# Nanobody variants against gastrotropin

The target is gastrotropin, a small intracellular carrier of bile acids. The site combines a helix-loop-helix segment with neighbouring strands and loops.

Target sequence: MAFNGKWETESQEGYEPFCKLIGIPDDVIAKGRDFKLVTEIVQNGDDFTWTQYYPNNHVVTNKFIVGKESDMETVGGKKFKGIVSMEGGKLTISFPKYQQTTEISGGKLVETSTASGAQGTAVLVRTSKKV

Starting nanobody: QVQLVESGGALVQPGGSLRLSCAASGFTDDDYAMRWYRQAPGKEREWVAGITAILGYTSYEDSVEGRFTISRDDARNTVYLQMNSLKPEDTAVYYCAAGPTAGRDGDPGYWGQGTQVTVSS

Co-folded model of the target and the binder:
């Protein structure tokens, strides 16, 4: 399946404006600027296990089935219910002020996060290579 | 009117655990960060932890990192502080606060009235 594998972040575009828009403190922004997130994805049809490895052995695992409501957790431990859709090989999850899409482009995992707030809109694009 | 109401403060023994809650009401949207502060007798109020609205990014004061966990449940408009491995120096009135950022700097804008935590043998 196209998403299967272990992926390591190689670049981020729009990191600081995105972080500032959503209210992340400056010292946290600085610590995360050069961090290379590792994401491990197991895909079996519409069934996904999505594991993200953060500093200090902080591991976040989300399991979801495309098109079905799932219990999920953000990087910060915020629990929510969401539906991940897939169209044209692109995974999408949407909330009133936040959207994320994920796709394979040029052999890379490309995640696009869009946030909206009182001060406008910011977009973070994270590109990861298969490792 | 925006209101923040803390609860869950108690007397606990060293090494114990406690969970504080902060119920929020009166916000017109949920695009606000939440913070916990504490104030020990005779000391200045100090930032303990923060959590953003979008994606729930967390940050912690160094002396509590690894022991305390901030979390939020937007369906209940409630923020929590799980406190483990409590020490006598954690004794304080704990306040929740709400505003645009989750960090230690700046006035958050809105404050609760506080809940007392006492860690004593």
């Amino acid at each position: 399946m196209a998403f299967n594998g272990k992926w390591e972040t190689e670049s981020q575009e729009g990191y600081e404006p995105f972080c500032k828009l959503i209210g992340i403190p400056d010292d946290v922004i600085a610590k995360g600027r050069d961090f290379k997130l590792v994401t491990e994805i197991v895909q079996n049809g519409d069934d996904f296990t999505w594991t993200q490895y953060y500093p200090n052995n902080h591991v976040v695992t989300n399991k979801f089935i495309v098109g079905k409501e799932s219990d999920m957790e953000t990087v910060g431990g915020k629990k929510f219910k969401g539906i991940v859709s897939m169209e044209g090989g692109k995974l999408t999850i949407s909330f009133p002020k936040y959207q994320q899409t994920t796709e394979i482009s040029g052999g890379k995992l490309v995640e696009t996060s869009t946030a909206s707030g009182a001060q406008g809109t910011a977009v973070l694009v994270r590109t990861s290579k298969k490792v | 009117q925006v209101q923040l109401v803390e609860s869950g403060g108690a007397l606990v023994q060293p090494g114990g655990s406690l969970r504080l809650s902060c119920a929020a009401s009166g916000f017109t949207d949920d695009d606000y960060a939440m913070r916990w502060y504490r104030q020990a007798p005779g000391k200045e109020r100090e930032w303990v932890a923060g959590i953003t609205a979008i994606l729930g990014y967390t940050s912690y004061e160094d002396s509590v990192e690894g022991r305390f966990t901030i979390s939020r449940d937007d369906a209940r408009n409630t923020v929590y502080l799980q406190m483990n491995s409590l020490k006598p120096e954690d004794t304080a009135v704990y306040y929740c606060a709400a505003g645009p950022t989750a960090g230690r700097d700046g006035d958050p804008g809105y404050w609760g009235q506080g809940t007392q935590v006492t860690v004593s043998s």

Residues are numbered sequentially along each chain, not by an antibody scheme. Every structure and every effect on binding described here is computed rather than measured.

## 1. G56Q

Problem: The binder's Gly56, in CDR2, only grazes target Thr74, Gly76, Gly77 and Lys78. Does G56Q compromise predicted binding relative to the starting design?

Solution: No, it is a predicted improvement and is kept. Gln56 hydrogen-bonds to target Lys78, which probably helps. Other contacts shift too: CDR2 loses two backbone hydrogen bonds, while binder Asp30 gains a salt bridge with target Lys97 and binder Asp31 a hydrogen bond to the target's Ala118 backbone.

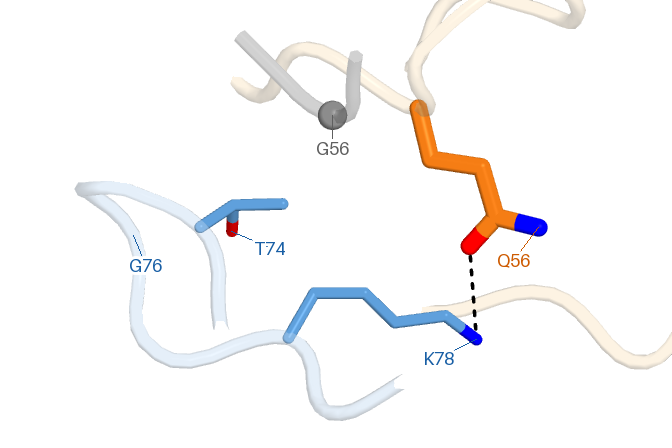
G56Q is shown with the old residue in gray, the new in orange, and target Thr74, Gly76 and Lys78 in blue. Only one of the repeated predictions is pictured each time, with dashes for its possible hydrogen bonds; the description keeps to bonds found in a majority of the models.

## 2. Y32H

Problem: The binder's Tyr32, in CDR1, has no stable contact with gastrotropin. What does Y32H do to the interaction?

Solution: It tightens the modelled interaction and is carried forward. His32 makes no lasting contact either, so direct contacts do not explain the gain. The effect may be indirect, as binder Leu55 now rests against target Ile22, and binder Gln56 against target Lys78.

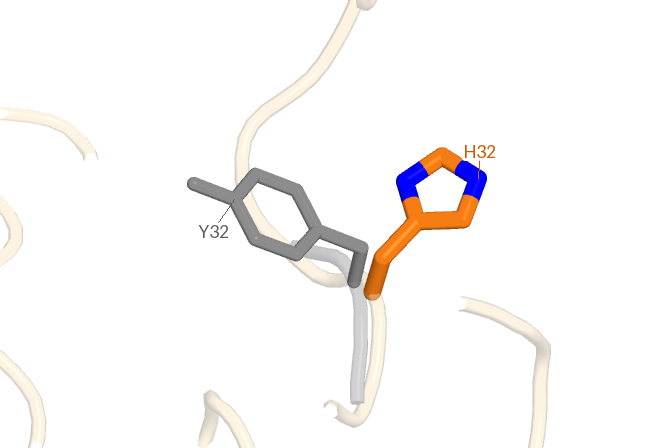
Y32H is shown with no target residue close enough to draw.

## 3. Y57F+S59K

Problem: In CDR2, Tyr57 lies against target Ile24 and Val28, while Ser59 brushes target Pro25. Does Y57F+S59K make this nanobody a weaker binder?

Solution: No, it is predicted to be stronger, and both changes stay. Phe57 covers target Ile24, Pro25 and Val28. Lys59 forms a salt bridge with target Asp27 and also meets Val28. Either the nonpolar contact or the charge pairing could help; this candidate alone cannot separate them.

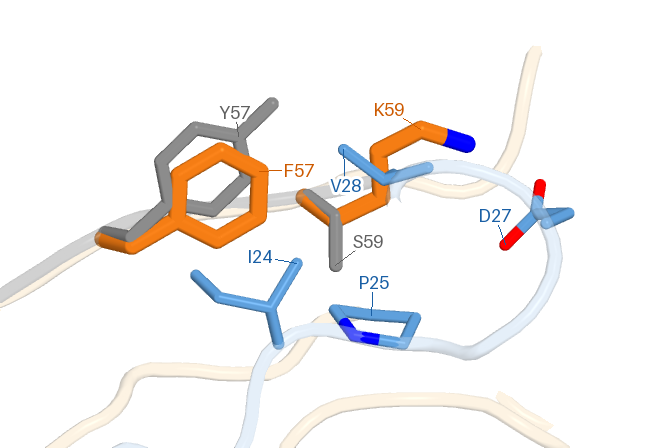
Y57F+S59K is shown with target Ile24, Pro25, Asp27 and Val28.

## 4. F57Y

Problem: Binder Phe57 sits on target Ile24, Pro25 and Val28. In your opinion, does F57Y push affinity up or down?

Solution: Neither direction, it seems from the prediction, so Phe57 stays. Tyrosine touches the same three residues, and its hydroxyl appears to matter little. Because this candidate retains Lys59, it points to S59K as the source of the preceding gain.

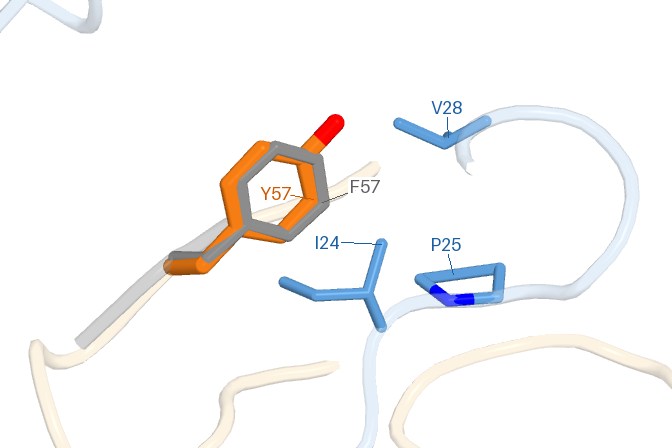
F57Y is shown with target Ile24, Pro25 and Val28.

## 5. D29R

Problem: Asp29, in CDR1, rests against target Ala118. Briefly, what is the expected effect of D29R on binding?

Solution: It is expected to diminish binding greatly and is dropped. Arg29 still touches Ala118, but binder Asp31 loses its packing against target Lys97. A positive charge plausibly upsets the acidic stretch of CDR1 facing that lysine.

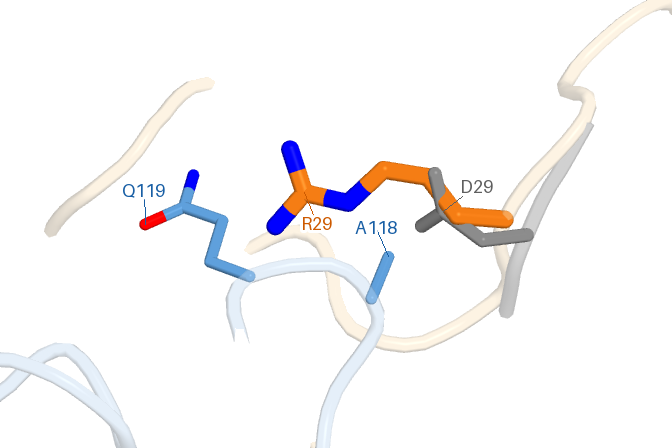
D29R is shown with target Ala118 and Gln119.

## 6. Q56G

Problem: Binder Gln56 lies along target Lys78 and hydrogen-bonds to it. Does Q56G compromise binding relative to the best design so far?

Solution: Yes, predicted binding suffers, so Gln56 remains. Glycine only skims target Thr74, Gly76 and Lys78. Two CDR2 backbone hydrogen bonds return, and binder Asp74 forms a salt bridge with target Lys78, but these apparently cannot replace the glutamine.

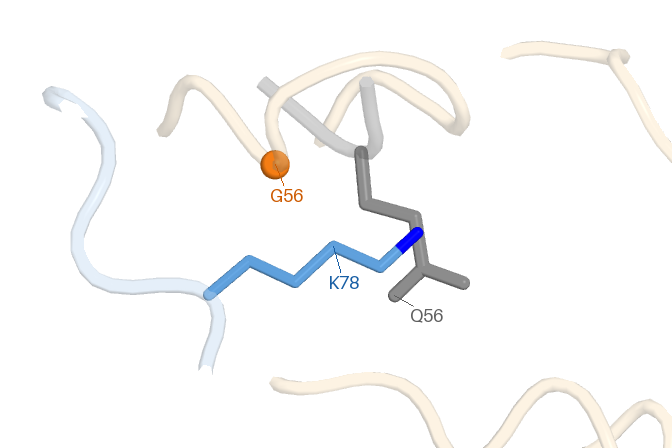
Q56G is shown with target Lys78.

## 7. T101L

Problem: Thr101, in CDR3, sits against Gly23 in a target loop. What does T101L do to the interaction?

Solution: It loosens the modelled interaction severely and is discarded. No reliable bound arrangement emerges, so there are no new contacts to interpret. Leucine may simply be too large this close to the target's backbone.

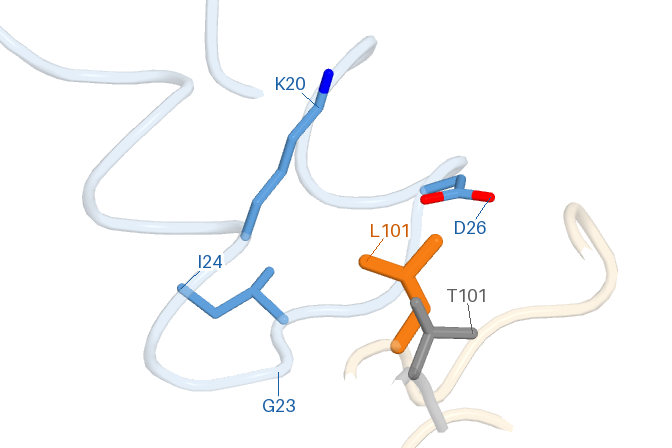
T101L is shown with target Lys20, Gly23, Ile24 and Asp26.

## 8. L55F

Problem: Leu55, in CDR2, nestles against target Phe18 and Tyr98. Does L55F make the nanobody a weaker binder?

Solution: Yes, far weaker in the prediction, so Leu55 stays. Phe55 touches target Ile22, Thr74 and Tyr98 but misses Phe18. Binder Asp31 and Ile54 lose their packing with target Lys97, and binder Asp29 leaves target Ala118. The rigid ring probably fits poorly and displaces its neighbours.

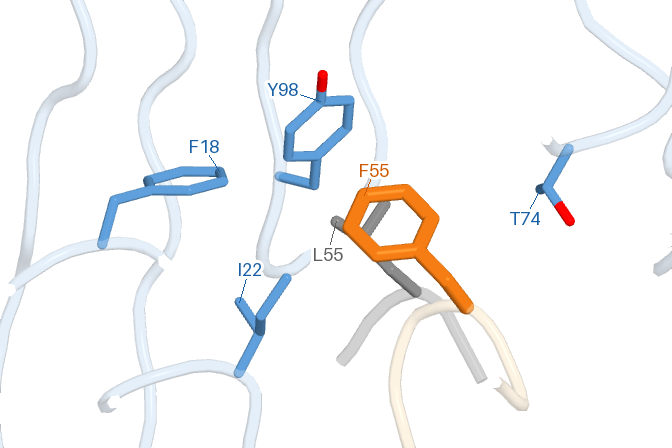
L55F is shown with target Phe18, Ile22, Thr74 and Tyr98.

## 9. F57I

Problem: The ring of binder Phe57 spans target Ile24, Pro25 and Val28. Would you say F57I pushes affinity up or down?

Solution: Down, by a large computed margin, and the change is set aside. Of those three residues, isoleucine reaches only Ile24. Since phenylalanine and tyrosine fare alike, this patch seems to need the breadth of an aromatic ring.

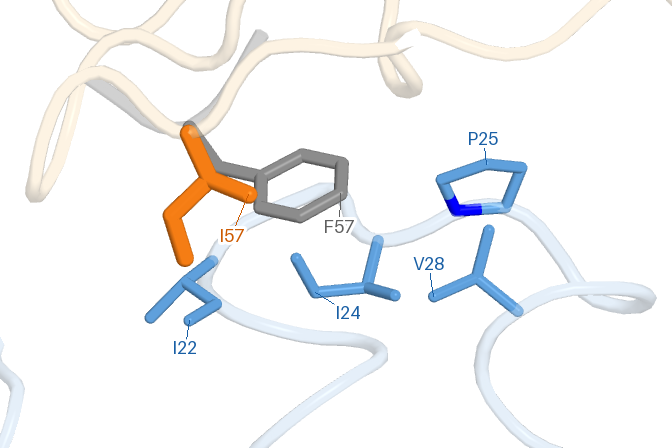
F57I is shown with target Ile22, Ile24, Pro25 and Val28.

## 10. D30W

Problem: Asp30, in CDR1, forms a salt bridge with target Lys97. In short, how is D30W expected to affect binding?

Solution: It is expected to diminish binding, so Asp30 is retained. Tryptophan finds no stable partner, and binder Asp29 and Asp31 lose packing contacts. Removing the charge pair likely leaves this loop less well anchored.

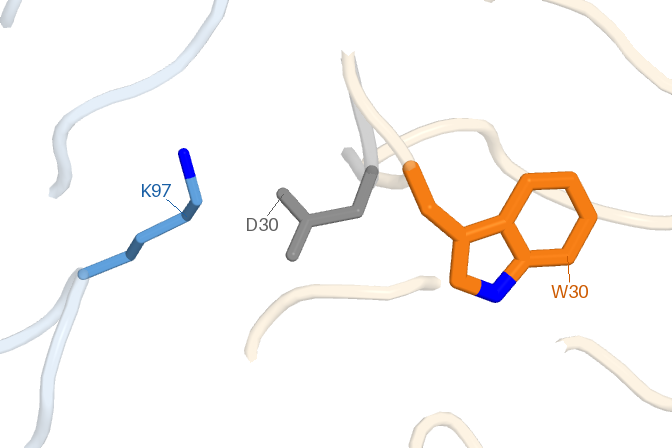
D30W is shown with target Lys97.

## 11. L55G

Problem: Binder Leu55 contacts the target's aromatic Phe18 and Tyr98. Does L55G compromise binding relative to the best design so far?

Solution: Yes, predicted binding suffers badly, and the change is dropped. The nanobody cannot be placed with confidence. Glycine removes the nonpolar side chain and adds flexibility; together with L55F, this suggests a space suited to leucine's size and shape.

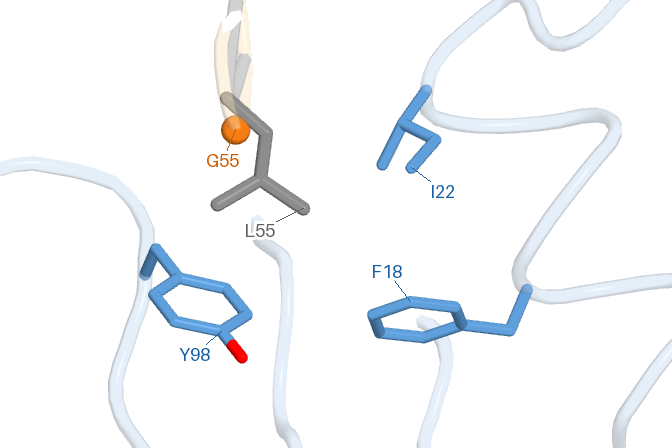
L55G is shown with target Phe18, Ile22 and Tyr98.

## 12. D29R+K59S

Problem: Binder Asp29 touches target Ala118, while binder Lys59 pairs with target Asp27 and leans on Val28. What does D29R+K59S do to the interaction?

Solution: It greatly loosens the predicted interaction, and neither change is kept. Arg29 still meets Ala118, but Ser59 has no salt bridge and scarcely reaches target Pro25 and Val28. D29R is very damaging alone, so the share due to K59S is unclear.

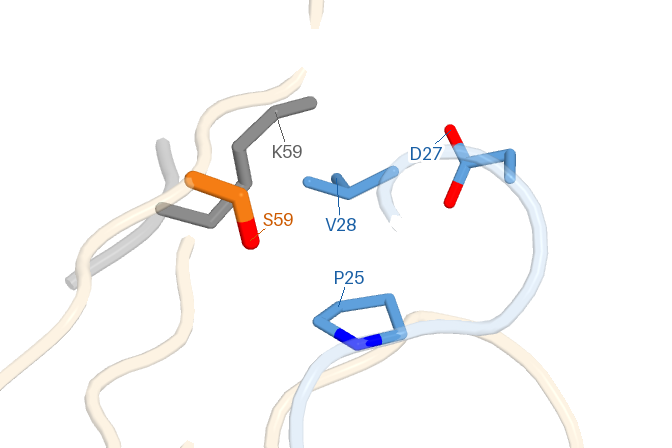
K59S is shown with target Pro25, Asp27 and Val28.

## 13. Q56Y

Problem: Binder Gln56 meets target Lys78 through both packing and a hydrogen bond. Does Q56Y make the nanobody a weaker binder?

Solution: Yes, it is modelled as much weaker, so Gln56 stays. Tyr56 lies against Lys78 without the hydrogen bond, and binder Asp29 loses target Ala118. Glycine lacks that bond too, suggesting that it matters; tyrosine's bulk may add a further cost.

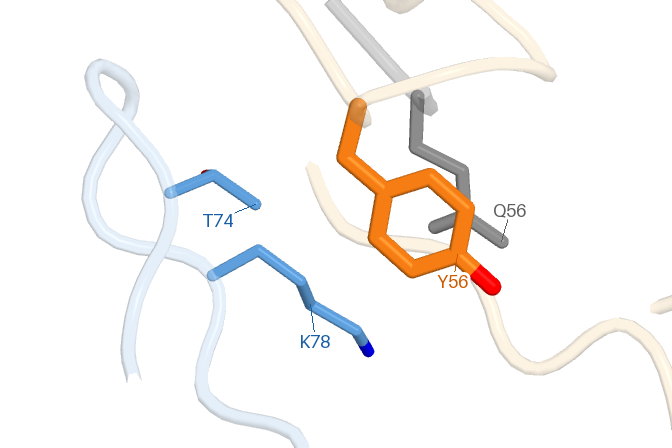
Q56Y is shown with target Thr74 and Lys78.

## 14. D29R+P100K

Problem: Binder Asp29 rests on target Ala118, and Pro100, in CDR3, grazes target Gly23. Do you think D29R+P100K moves affinity up or down?

Solution: Predicted affinity goes sharply down, and the pair is discarded. Arg29 holds no stable contact, Lys100 only brushes Gly23, and binder Asp31 stops packing against target Lys97. D29R could account for the fall, leaving the effect of P100K unresolved.

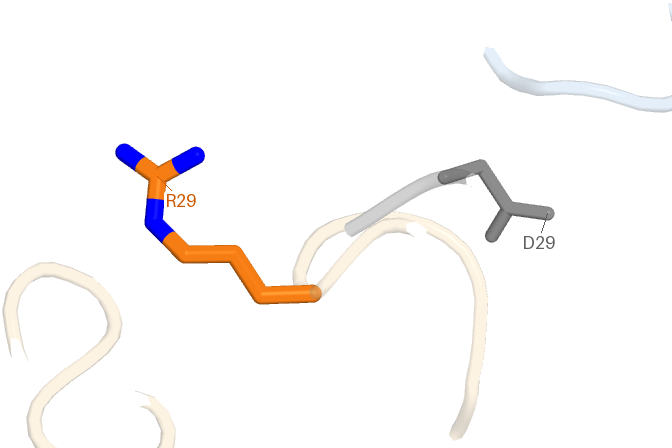
D29R is shown with the old binder laid onto the new pose and no target residue near enough to draw.

## 15. D29I

Problem: Binder Asp29 lies beside target Ala118. What effect is D29I expected to have?

Solution: It is expected to diminish binding greatly and is not kept. Ile29 has no lasting contact, CDR2 contacts rearrange, and binder Thr101 leaves target Gly23. With both arginine and isoleucine disfavored, a small acidic residue seems preferred, perhaps because target Lys97 is nearby.

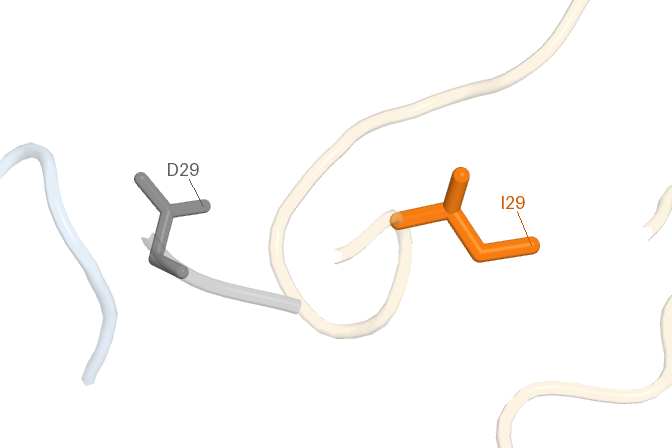
D29I is shown with the old binder overlaid on the new pose and no target residue close enough to draw.

## What the target wants

The best design overall is candidate 3, carrying Y32H+G56Q+Y57F+S59K. Its predicted binding is far better than the starting design's, and its interface is modelled with confidence.

Final sequence: QVQLVESGGALVQPGGSLRLSCAASGFTDDDHAMRWYRQAPGKEREWVAGITAILQFTKYEDSVEGRFTISRDDARNTVYLQMNSLKPEDTAVYYCAAGPTAGRDGDPGYWGQGTQVTVSS

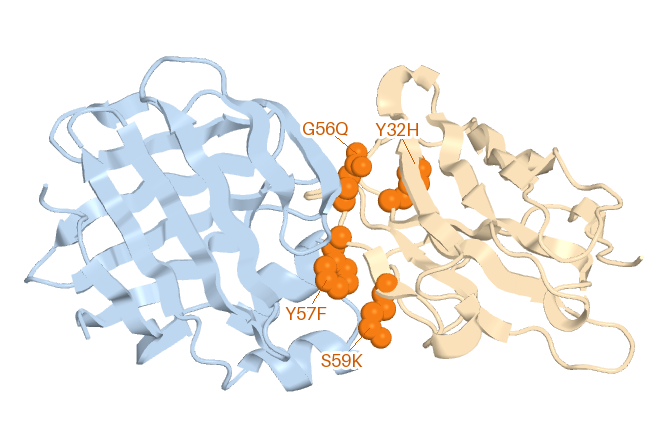
The final complex has the target in pale blue, the binder in pale orange and the side chains that differ from the start as orange spheres.

The predictions favor a well-fitted nonpolar centre in CDR2: Ile54 against target Ile22, Lys97 and Ala115, leucine at 55 against target Phe18 and Tyr98, and phenylalanine or tyrosine at 57 across target Ile24, Pro25 and Val28. Polar partners accompany it, with binder Gln56 bonding to target Lys78 and binder Lys59 pairing with target Asp27.

In CDR1 they favor aspartates at 29 to 31, facing target Lys97 and the loop around Ala118, and histidine over tyrosine at 32. In CDR3, small Thr101 and the Ala102 backbone meet target Gly23.

They disfavor arginine or isoleucine at binder position 29, tryptophan at 30, glycine or an aromatic replacement at 55 or 56, isoleucine at 57, and leucine at 101.